A surface crowded with both positive and negative charges poses an awkward problem for a binder: a side chain that pairs with one residue may repel its neighbour, and any polar group buried on contact needs a partner to replace the water it loses. The site considered here, on a NIPSNAP domain-containing protein from Micromonosporaceae, was of this kind. Arginines and a lysine lay among aspartates and glutamates, spread over helix, loop and strand. The binder was a nanobody of 120 residues.

Target sequence: MITCVVHYTIDPEQIAAFERFAREWMRLVAKHGGVHHGYFLPAEGASDKAEALFSFESLAAYERYRALFGHDPEFVAADRIRDESKCVVRYERTFMRPLLPAG

Starting nanobody: EVQLVESGGGLVQAGGSLRLSCAASGFIFSSLKLYWYRQAPGKEREWVAAISFSGVTDYADSVKGRFTISRDNSKNTVYLQMNSLKPEDTAVYYCNVEDGYDSDVMENYWGQGTQVTVSS

Folding the sequences together gives this model.
Amino acid sequence: MITCVVHYTIDPEQIAAFERFAREWMRLVAKHGGVHHGYFLPAEGASDKAEALFSFESLAAYERYRALFGHDPEFVAADRIRDESKCVVRYERTFMRPLLPAG
Amino acid sequence: EVQLVESGGGLVQAGGSLRLSCAASGFIFSSLKLYWYRQAPGKEREWVAAISFSGVTDYADSVKGRFTISRDNSKNTVYLQMNSLKPEDTAVYYCNVEDGYDSDVMENYWGQGTQVTVSS
């Protein structure tokens, strides 16, 4: 299992659009074999930073999901939220090995 | 060094046509997601059209059927063909690219804009 961590720089004046984008993206990750751990929005400190975490069984599974970007109608529709608002200014993805609580 | 150079703006009569161009350099052009935005005086910037790296297009409702976005990867250029122009299309038009949409780091780059004026 591998976890993708997305570090967003967002436009604080477009937070409502970012939340709509995030809700659609969480659904799409789940639909295509991922487990989304949530979006984390500004509360204290910087007003323009957000985080999202989601996991796939492998990098190969992640790459199959990623291959849908720009092609799949639902991903294109979710991107329209970003396109119209420009709520996402920048992002950076890192891939991490999860260490989760004993269950 | 990355650069976006817009051209093709000008003055045109209502009902006329213009073709805007944006030449991109310093990018891997085939990997870019490309956009046109516009901003009229005193108004917020408005999304006009997008074209994905795979060629999928999308348009704002206000321009659908009149405007066509296209890309020529051999010339590193994105186009906006504007037909049936109306006075309400008067604005500064901006080229925008998302560099790294399909990579680990995505950043936005903007051109300086080209003026389109549609007279009645």
């Amino acid at each position: 299992m591998i976890t993708c961590v997305v570090h967003y720089t967002i436009d604080p004046e477009q937070i409502a659009a970012f939340e709509r984008f995030a809700r659609e993206w969480m659904r799409l990750v789940a639909k295509h074999g991922g487990v989304h751990h949530g979006y984390f929005l500004p509360a204290e400190g910087a007003s323009d930073k957000a985080e999202a975490l989601f996991s796939f069984e492998s990098l190969a599974a992640y790459e199959r999901y990623r291959a849908l970007f720009g092609h799949d109608p639902e991903f294109v529709a979710a991107d329209r939220i970003r396109d119209e608002s420009k709520c996402v200014v920048r992002y950076e993805r890192t891939f991490m090995r999860p260490l989760l609580p004993a269950g | 060094e990355v650069q976006l150079v817009e051209s093709g703006g000008g003055l045109v009569q209502a009902g006329g046509s213009l073709r805007l161009s944006c030449a991109a350099s310093g990018f891997i052009f085939s990997s870019l997601k490309l956009y046109w935005y516009r901003q009229a005086p005193g108004k917020e910037r408005e999304w006009v059209a997008a074209i994905s790296f795979s060629g999928v297009t999308d348009y704002a409702d206000s321009v659908k059927g009149r405007f066509t976005i296209s890309r020529d990867n051999s010339k590193n250029t994105v186009y906006l063909q504007m037909n049936s122009l109306k006075p309400e299309d008067t604005a500064v038009y901006y080229c925008n690219v998302e560099d790294g949409y399909d990579s680990d780091v995505m950043e936005n780059y903007w051109g300086q804009g080209t003026q389109v004026t549609v007279s009645s």

All structures and binding changes described here were predicted by computation, and none was observed in an experiment. Residues are numbered sequentially along each chain, not by an antibody scheme.

In the starting model, the nanobody's CDR3 loop paired its backbone with the target strand at Tyr91 and Arg93, while its framework, CDR1 and CDR2 met the helix carrying Arg80 and Asp83. Every replacement was made in the nanobody, and each mutant was compared with the parent sequence, meaning the best design up to that point.

## Mutant 1: Asn108→Gln

Asn108, in CDR3, lay against the target's Lys86 and hydrogen-bonded both to it and to the backbone of Val89. Its replacement was predicted to be helpful, and the mutant became the parent sequence.

Gln108 kept those contacts and added a hydrogen bond to the backbone of target Val88. Glutamine carries the same amide one carbon farther out, and that reach probably let it find another partner. Elsewhere, the binder's Val56 and Met106 gained contacts with target Gly70 and Arg90, respectively.

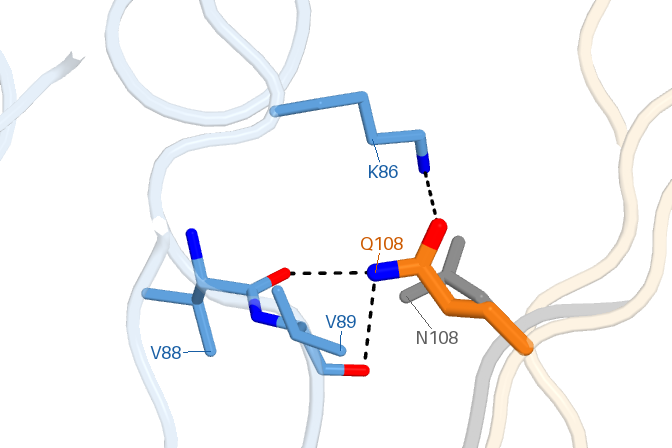
Asn108→Gln beside target Lys86, Val88 and Val89, with the old side chain in gray, the new one in orange and the target's residues in blue. These views use one predicted model apiece and draw its polar contacts as dashes; the discussion ignores those that don't recur across predictions.

## Mutant 2: Tyr35→Leu + Ser52→Leu + Tyr101→Phe

Tyr35 in CDR1 rested on target Asp83 and hydrogen-bonded to it, while Ser52 in CDR2 only grazed Gly70. Tyr101 in CDR3 lay against target Phe69, with its backbone bonded to Arg66. Together, the replacements were predicted to be helpful, and all three were carried forward.

Leu35 still touched Asp83, without the hydrogen bond, and Phe101 kept the tyrosine's contacts. Leu52 settled against target Gly70, as did the binder's Phe53 and Ser54, while Val56 lost touch with it. Better cover of this glycine, which leaves its backbone accessible, may have contributed, but no single replacement could be credited.

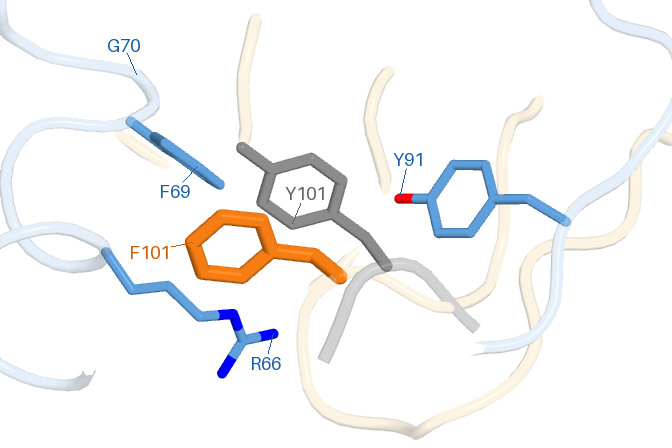
Tyr101→Phe with target Arg66, Phe69, Gly70 and Tyr91.

## Mutant 3: Leu52→Tyr + Asp104→Gly

Leu52 touched only target Gly70, and Asp104 in CDR3 made a backbone-to-backbone hydrogen bond with target Arg93. The pair was predicted to be helpful, giving a new parent sequence.

Tyr52 stretched across Gly70, Val76 and Asp79 and hydrogen-bonded to the aspartate. Gly104 preserved the bond to Arg93, which needed no side chain. The broad ring plausibly outweighed a few contacts lost at binder positions 53, 54 and 101, although the glycine may also have played a part.

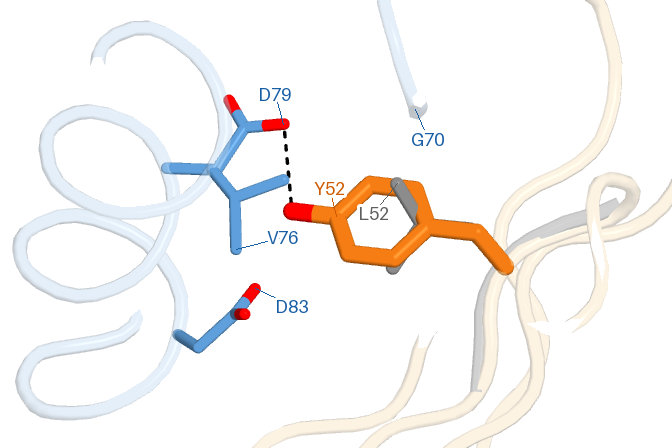
Leu52→Tyr with target Gly70, Val76, Asp79 and Asp83.

## Mutant 4: Glu98→Val

Glu98 in CDR3 formed salt bridges with target Arg82 and Lys86, but also sat near the like charge of Asp83. Valine here was predicted to be very harmful, and the parent sequence was retained.

Val98 made no lasting contact, and the binder's Tyr37, Asn96 and Gln108 all lost their hydrogen bonds to Lys86. The glutamate seemed to hold that flexible lysine where other groups could reach it, a role apparently worth more than any relief from repulsion.

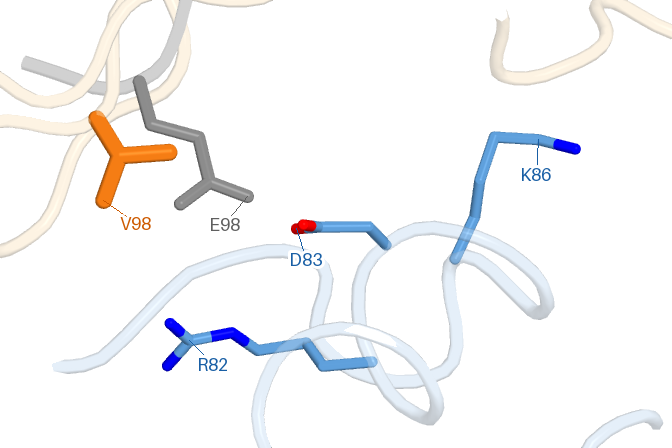
Glu98→Val with target Arg82, Asp83 and Lys86.

## Mutant 5: Tyr52→Glu

Tyr52 covered target Gly70, Val76 and Asp79, with a hydrogen bond to the last. The change was predicted to be strongly harmful and was dropped.

Glu52 touched only Gly70 and brought a negative charge close to Asp79. Lost packing and added repulsion probably acted together.

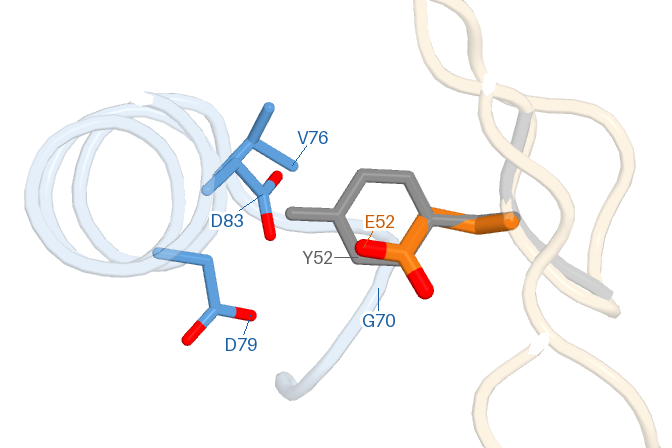
Tyr52→Glu with target Gly70, Val76, Asp79 and Asp83.

## Mutant 6: Tyr52→Phe

This replacement removed just the hydroxyl through which Tyr52 bonded to target Asp79. It was predicted to be harmless, but offered no gain, so tyrosine stayed.

Phe52 still covered Gly70, Val76 and Asp79. The ring therefore appeared to supply most of this position's value, perhaps because the hydrogen bond only repaid the cost of taking the hydroxyl out of water.

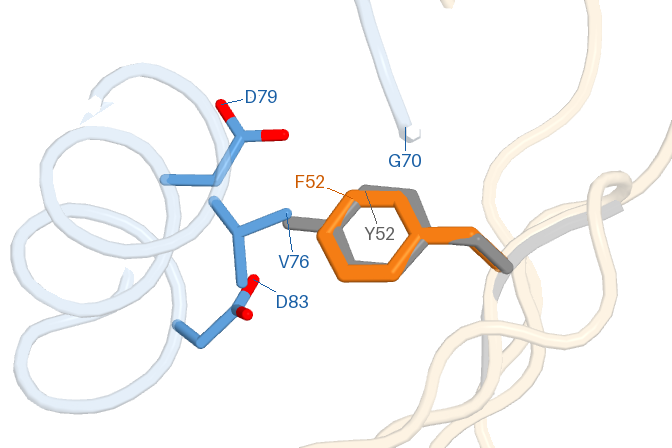
Tyr52→Phe with target Gly70, Val76, Asp79 and Asp83.

## Mutant 7: Tyr52→Gly + Tyr59→Glu + Gly104→Asn

Tyr52 spanned the target patch from Gly70 to Asp79, while Tyr59 in CDR2 and Gly104 used their backbones to bond to target Arg80 and Arg93. The combination was predicted to be harmful and was set aside.

Both backbone bonds survived, and Asn104 added side-chain contact with Arg93. Gly52, however, had no steady partner, and the binder's Tyr37 lost its bond to Lys86. The missing ring was a likely cause, though the three replacements were not separated.

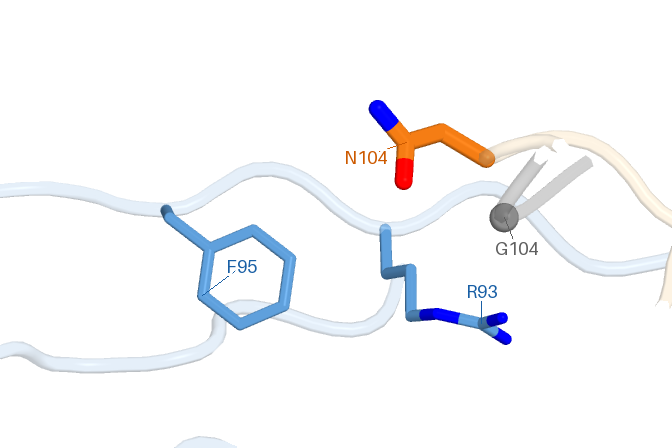
Gly104→Asn with target Arg93 and Phe95.

## Mutant 8: Asp102→Glu

Asp102 in CDR3 only brushed target Arg66 and Arg93. Lengthening it was predicted to be harmless, with no clear benefit, and the parent sequence stood.

Glu102 formed a salt bridge with Arg66 and a backbone hydrogen bond to Arg93. Such gains can be cancelled by the cost of stripping water from charges and immobilizing long side chains, which may have happened here.

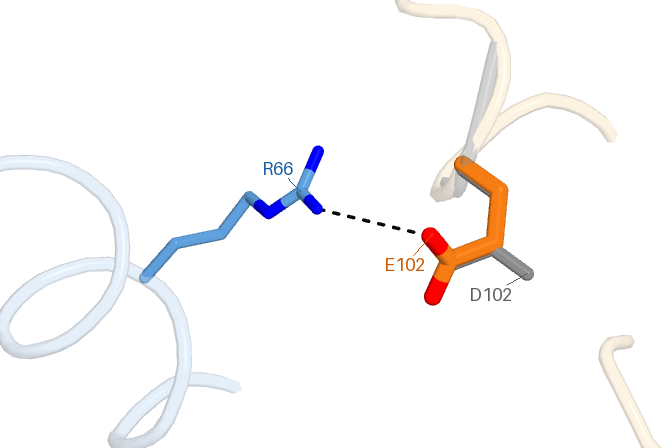
Asp102→Glu with target Arg66.

## Mutant 9: Lys33→Tyr

Lys33 in CDR1 formed salt bridges with target Asp79 and Asp83, despite lying close to the positive Arg82. Tyrosine was predicted to be severely harmful and was not kept.

The mutant could not be placed reliably on the target, so its contacts remained uncertain. The parent's structure suggested an explanation: a bulky, neutral ring would leave two neighbouring carboxylates without their shared counter-charge.

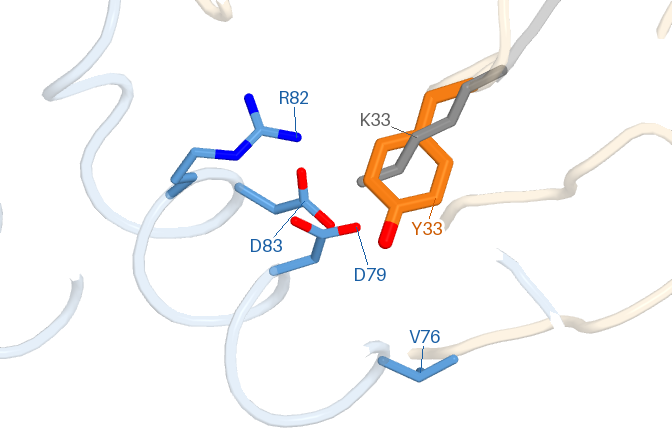
Lys33→Tyr, with the mutant laid onto the parent's pose, beside target Val76, Asp79, Arg82 and Asp83.

## Mutant 10: Phe53→Gln + Gly104→Phe + Val105→Asp

Phe53 in CDR2 skimmed the target loop from Phe69 to His71. In CDR3, Gly104 bonded to the backbone of target Arg93, and Val105 rested on Glu92. Taken together, the changes were predicted to be harmless, and none was adopted.

Gln53 hydrogen-bonded to the backbone of Phe69, Phe104 kept its backbone bond and reached target Phe95, and Asp105 stayed against Glu92. The binder's Lys33 meanwhile lost its salt bridge with Asp79. Gains and losses may have offset each other.

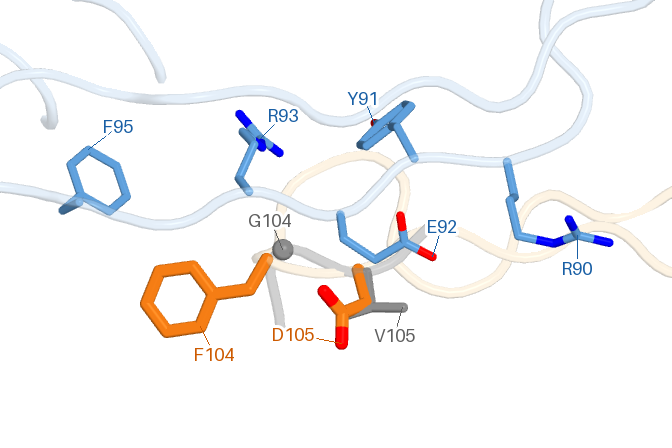
Gly104→Phe + Val105→Asp with target Arg90, Tyr91, Glu92, Arg93 and Phe95.

## Mutant 11: Phe53→Val

Phe53 made only glancing contact with target Phe69, Gly70 and His71. The smaller valine was predicted to be harmless, leaving the parent sequence in place.

Val53 had no persistent contact. Unlike its neighbour at position 52, this ring apparently covered too little of the target to be missed.

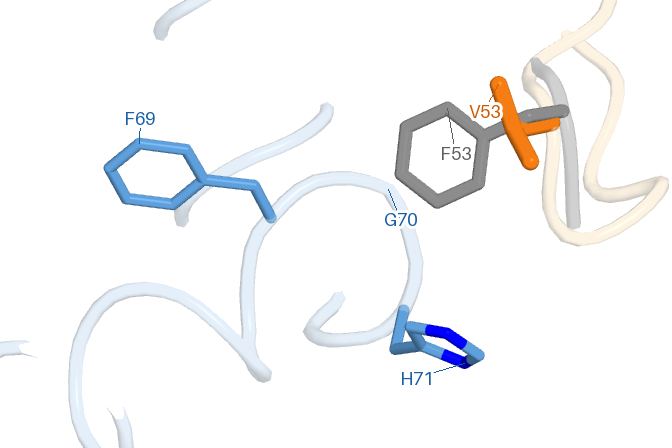
Phe53→Val with target Phe69, Gly70 and His71.

## Mutant 12: Gly104→Arg + Val105→Tyr + Met106→Val

These three CDR3 residues followed the target strand: Gly104 paired with the backbone of Arg93, Val105 touched Glu92, and Met106 lay on Arg90 and Tyr91 while pairing with the latter's backbone. The set was predicted to be very harmful and was discarded.

Arg104 lost the backbone bond, Tyr105 touched Arg90 and Glu92, and Val106 retained only its Tyr91 contacts. Farther away, the binder's Tyr37, Asn96 and Glu98 lost their bonds to Lys86. Disturbing the strand pairing may have shifted the wider interface, though no one replacement could be blamed.

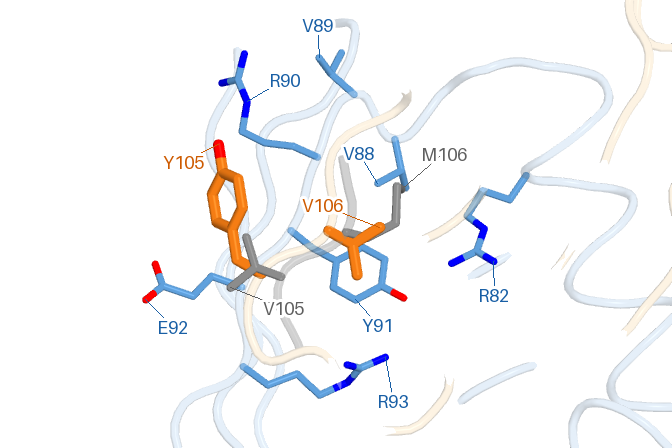
Met106→Val + Val105→Tyr with target Arg82 and the stretch from Val88 to Arg93.

## Mutant 13: Gly104→Val + Val105→Met + Glu107→Trp

Gly104 and Val105 met target Arg93 and Glu92, and Glu107, also in CDR3, lay along Arg90 in a salt bridge. This mutant too was predicted to be strongly harmful, so the parent sequence remained.

Val104 and Met105 preserved their predecessors' contacts, but Trp107 hardly reached Arg90, and the same three bonds to Lys86 disappeared. Losing the charge pair was a plausible cause, although that replacement was not tested alone.

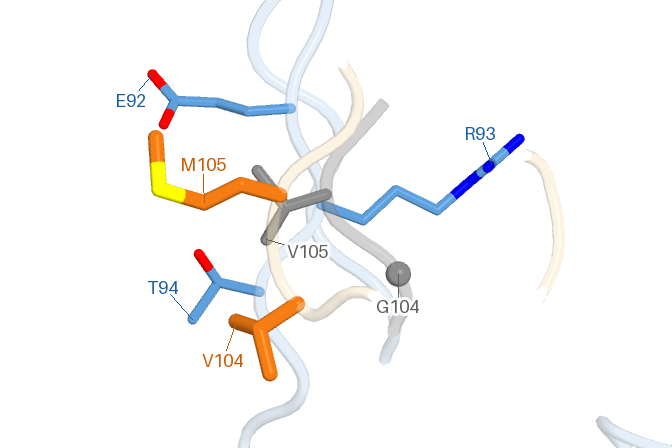
Gly104→Val + Val105→Met, with the old binder laid onto the new pose, beside target Glu92, Arg93 and Thr94.

## Mutant 14: Tyr52→Phe + Ser54→Gln + Asn96→Asp

Tyr52 covered target Gly70, Val76 and Asp79. Ser54 in CDR2 bonded to the backbone of Gly70 and touched His71, while Asn96 in CDR3 hydrogen-bonded to Lys86. The three changes were predicted to be highly harmful and were not carried forward.

Phe52 kept its packing, and Gln54 switched its bond to the backbone of target Ala67. Asp96 made no steady contact, and the binder's Tyr37 and Glu98 lost their bonds to Lys86. Since Phe52 alone had been tolerated, suspicion fell on the other two. A second carboxylate near Glu98 may have upset the arrangement around the lysine.

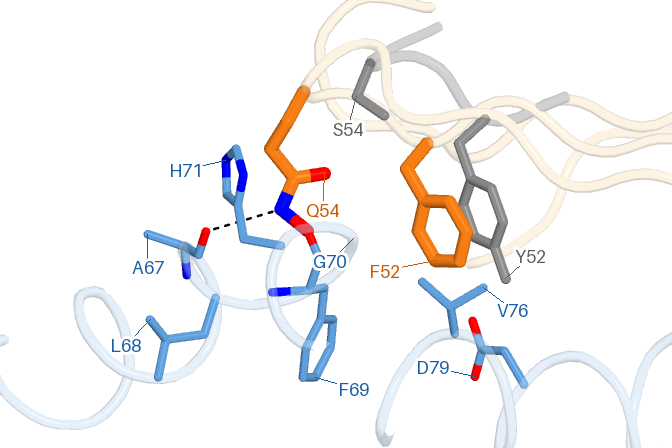
Tyr52→Phe + Ser54→Gln with target Ala67 to His71, Val76 and Asp79.

## Mutant 15: Tyr52→Val + Ser54→Tyr

Tyr52 lay across target Gly70, Val76 and Asp79, with Ser54 against Gly70 and His71. Changing both was predicted to be harmful, and the parent sequence was kept.

Val52 found no steady partner, and Tyr54 touched only Gly70, without the serine's hydrogen bond. A ring two positions along did not seem able to stand in for one at 52.

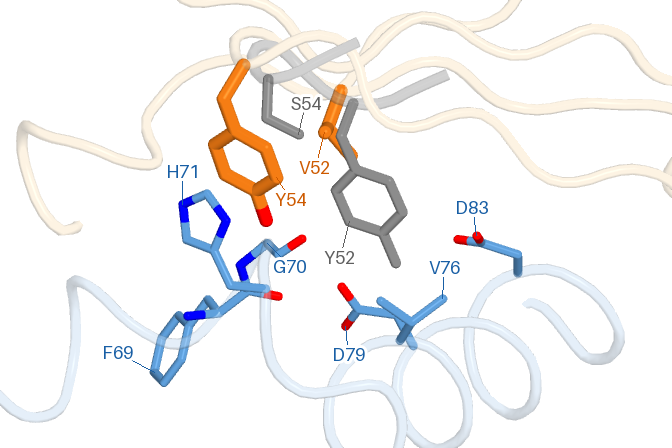
Tyr52→Val + Ser54→Tyr with target Phe69, Gly70, His71, Val76, Asp79 and Asp83.

## Mutant 16: Val105→Asp

Val105 rested on target Glu92. On its own, aspartate here was predicted to be very harmful, and it was not adopted.

Asp105 left Glu92 for a salt bridge with Arg90, while the binder's Tyr37, Asn96 and Glu98 lost their bonds to Lys86. The new charge may have drawn CDR3 out of position. Yet the same replacement had been tolerated in mutant 10, so its effect appeared to depend on the accompanying changes, in a way the contacts did not fully explain.

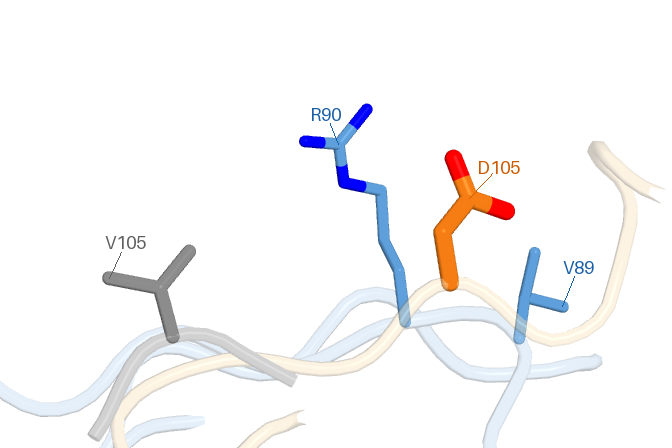
Val105→Asp, with the old binder laid onto the new pose, beside target Val89 and Arg90.

## The best design

Mutant 3 was the best design overall, with a confidently modelled interface and far better predicted binding than the starting nanobody. It carried Tyr35→Leu + Ser52→Tyr + Tyr101→Phe + Asp104→Gly + Asn108→Gln.

Final sequence: EVQLVESGGGLVQAGGSLRLSCAASGFIFSSLKLLWYRQAPGKEREWVAAIYFSGVTDYADSVKGRFTISRDNSKNTVYLQMNSLKPEDTAVYYCNVEDGFDSGVMEQYWGQGTQVTVSS

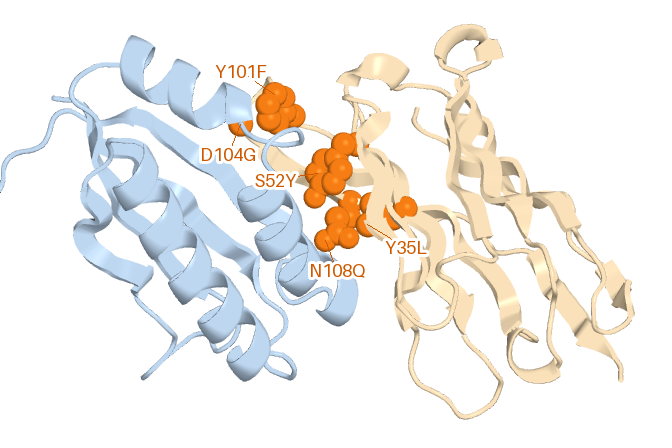
The whole final complex, with the target in pale blue, the binder in pale orange and the side chains that differ from the start as orange spheres.

## What this target wants from a binder

The predictions favored charges that could serve two partners at once: a lysine at binder position 33 for target Asp79 and Asp83, and a glutamate at 98 for Arg82 and Lys86. Around Lys86 they favored neutral hydrogen-bonding groups, namely the binder's Tyr37, Asn96 and Gln108. Bonds to this lysine were lost in most of the strongly harmful mutants, even when the replacements lay elsewhere.

At binder position 52, the predictions favored an aromatic ring, tyrosine or phenylalanine, over target Gly70, Val76 and Asp79. Along the target strand, they favored intact backbone pairing through binder positions 104 and 106, with valine at 105 and, less certainly, glutamate at 107 facing Arg90. The binder's Trp47, Asp58 and Asp61 also met target Arg80, but were never varied, while positions 53 and 102 tolerated the changes tried.

The things to avoid, by these predictions, were removing the charge at 33 or 98, placing an acid at 52, and introducing one alone at 105. Small residues at 52 and aspartate at 96 were also suspect, though seen only in combinations. An added salt bridge was no assurance of better predicted binding, particularly when it came at the expense of the bonds around target Lys86.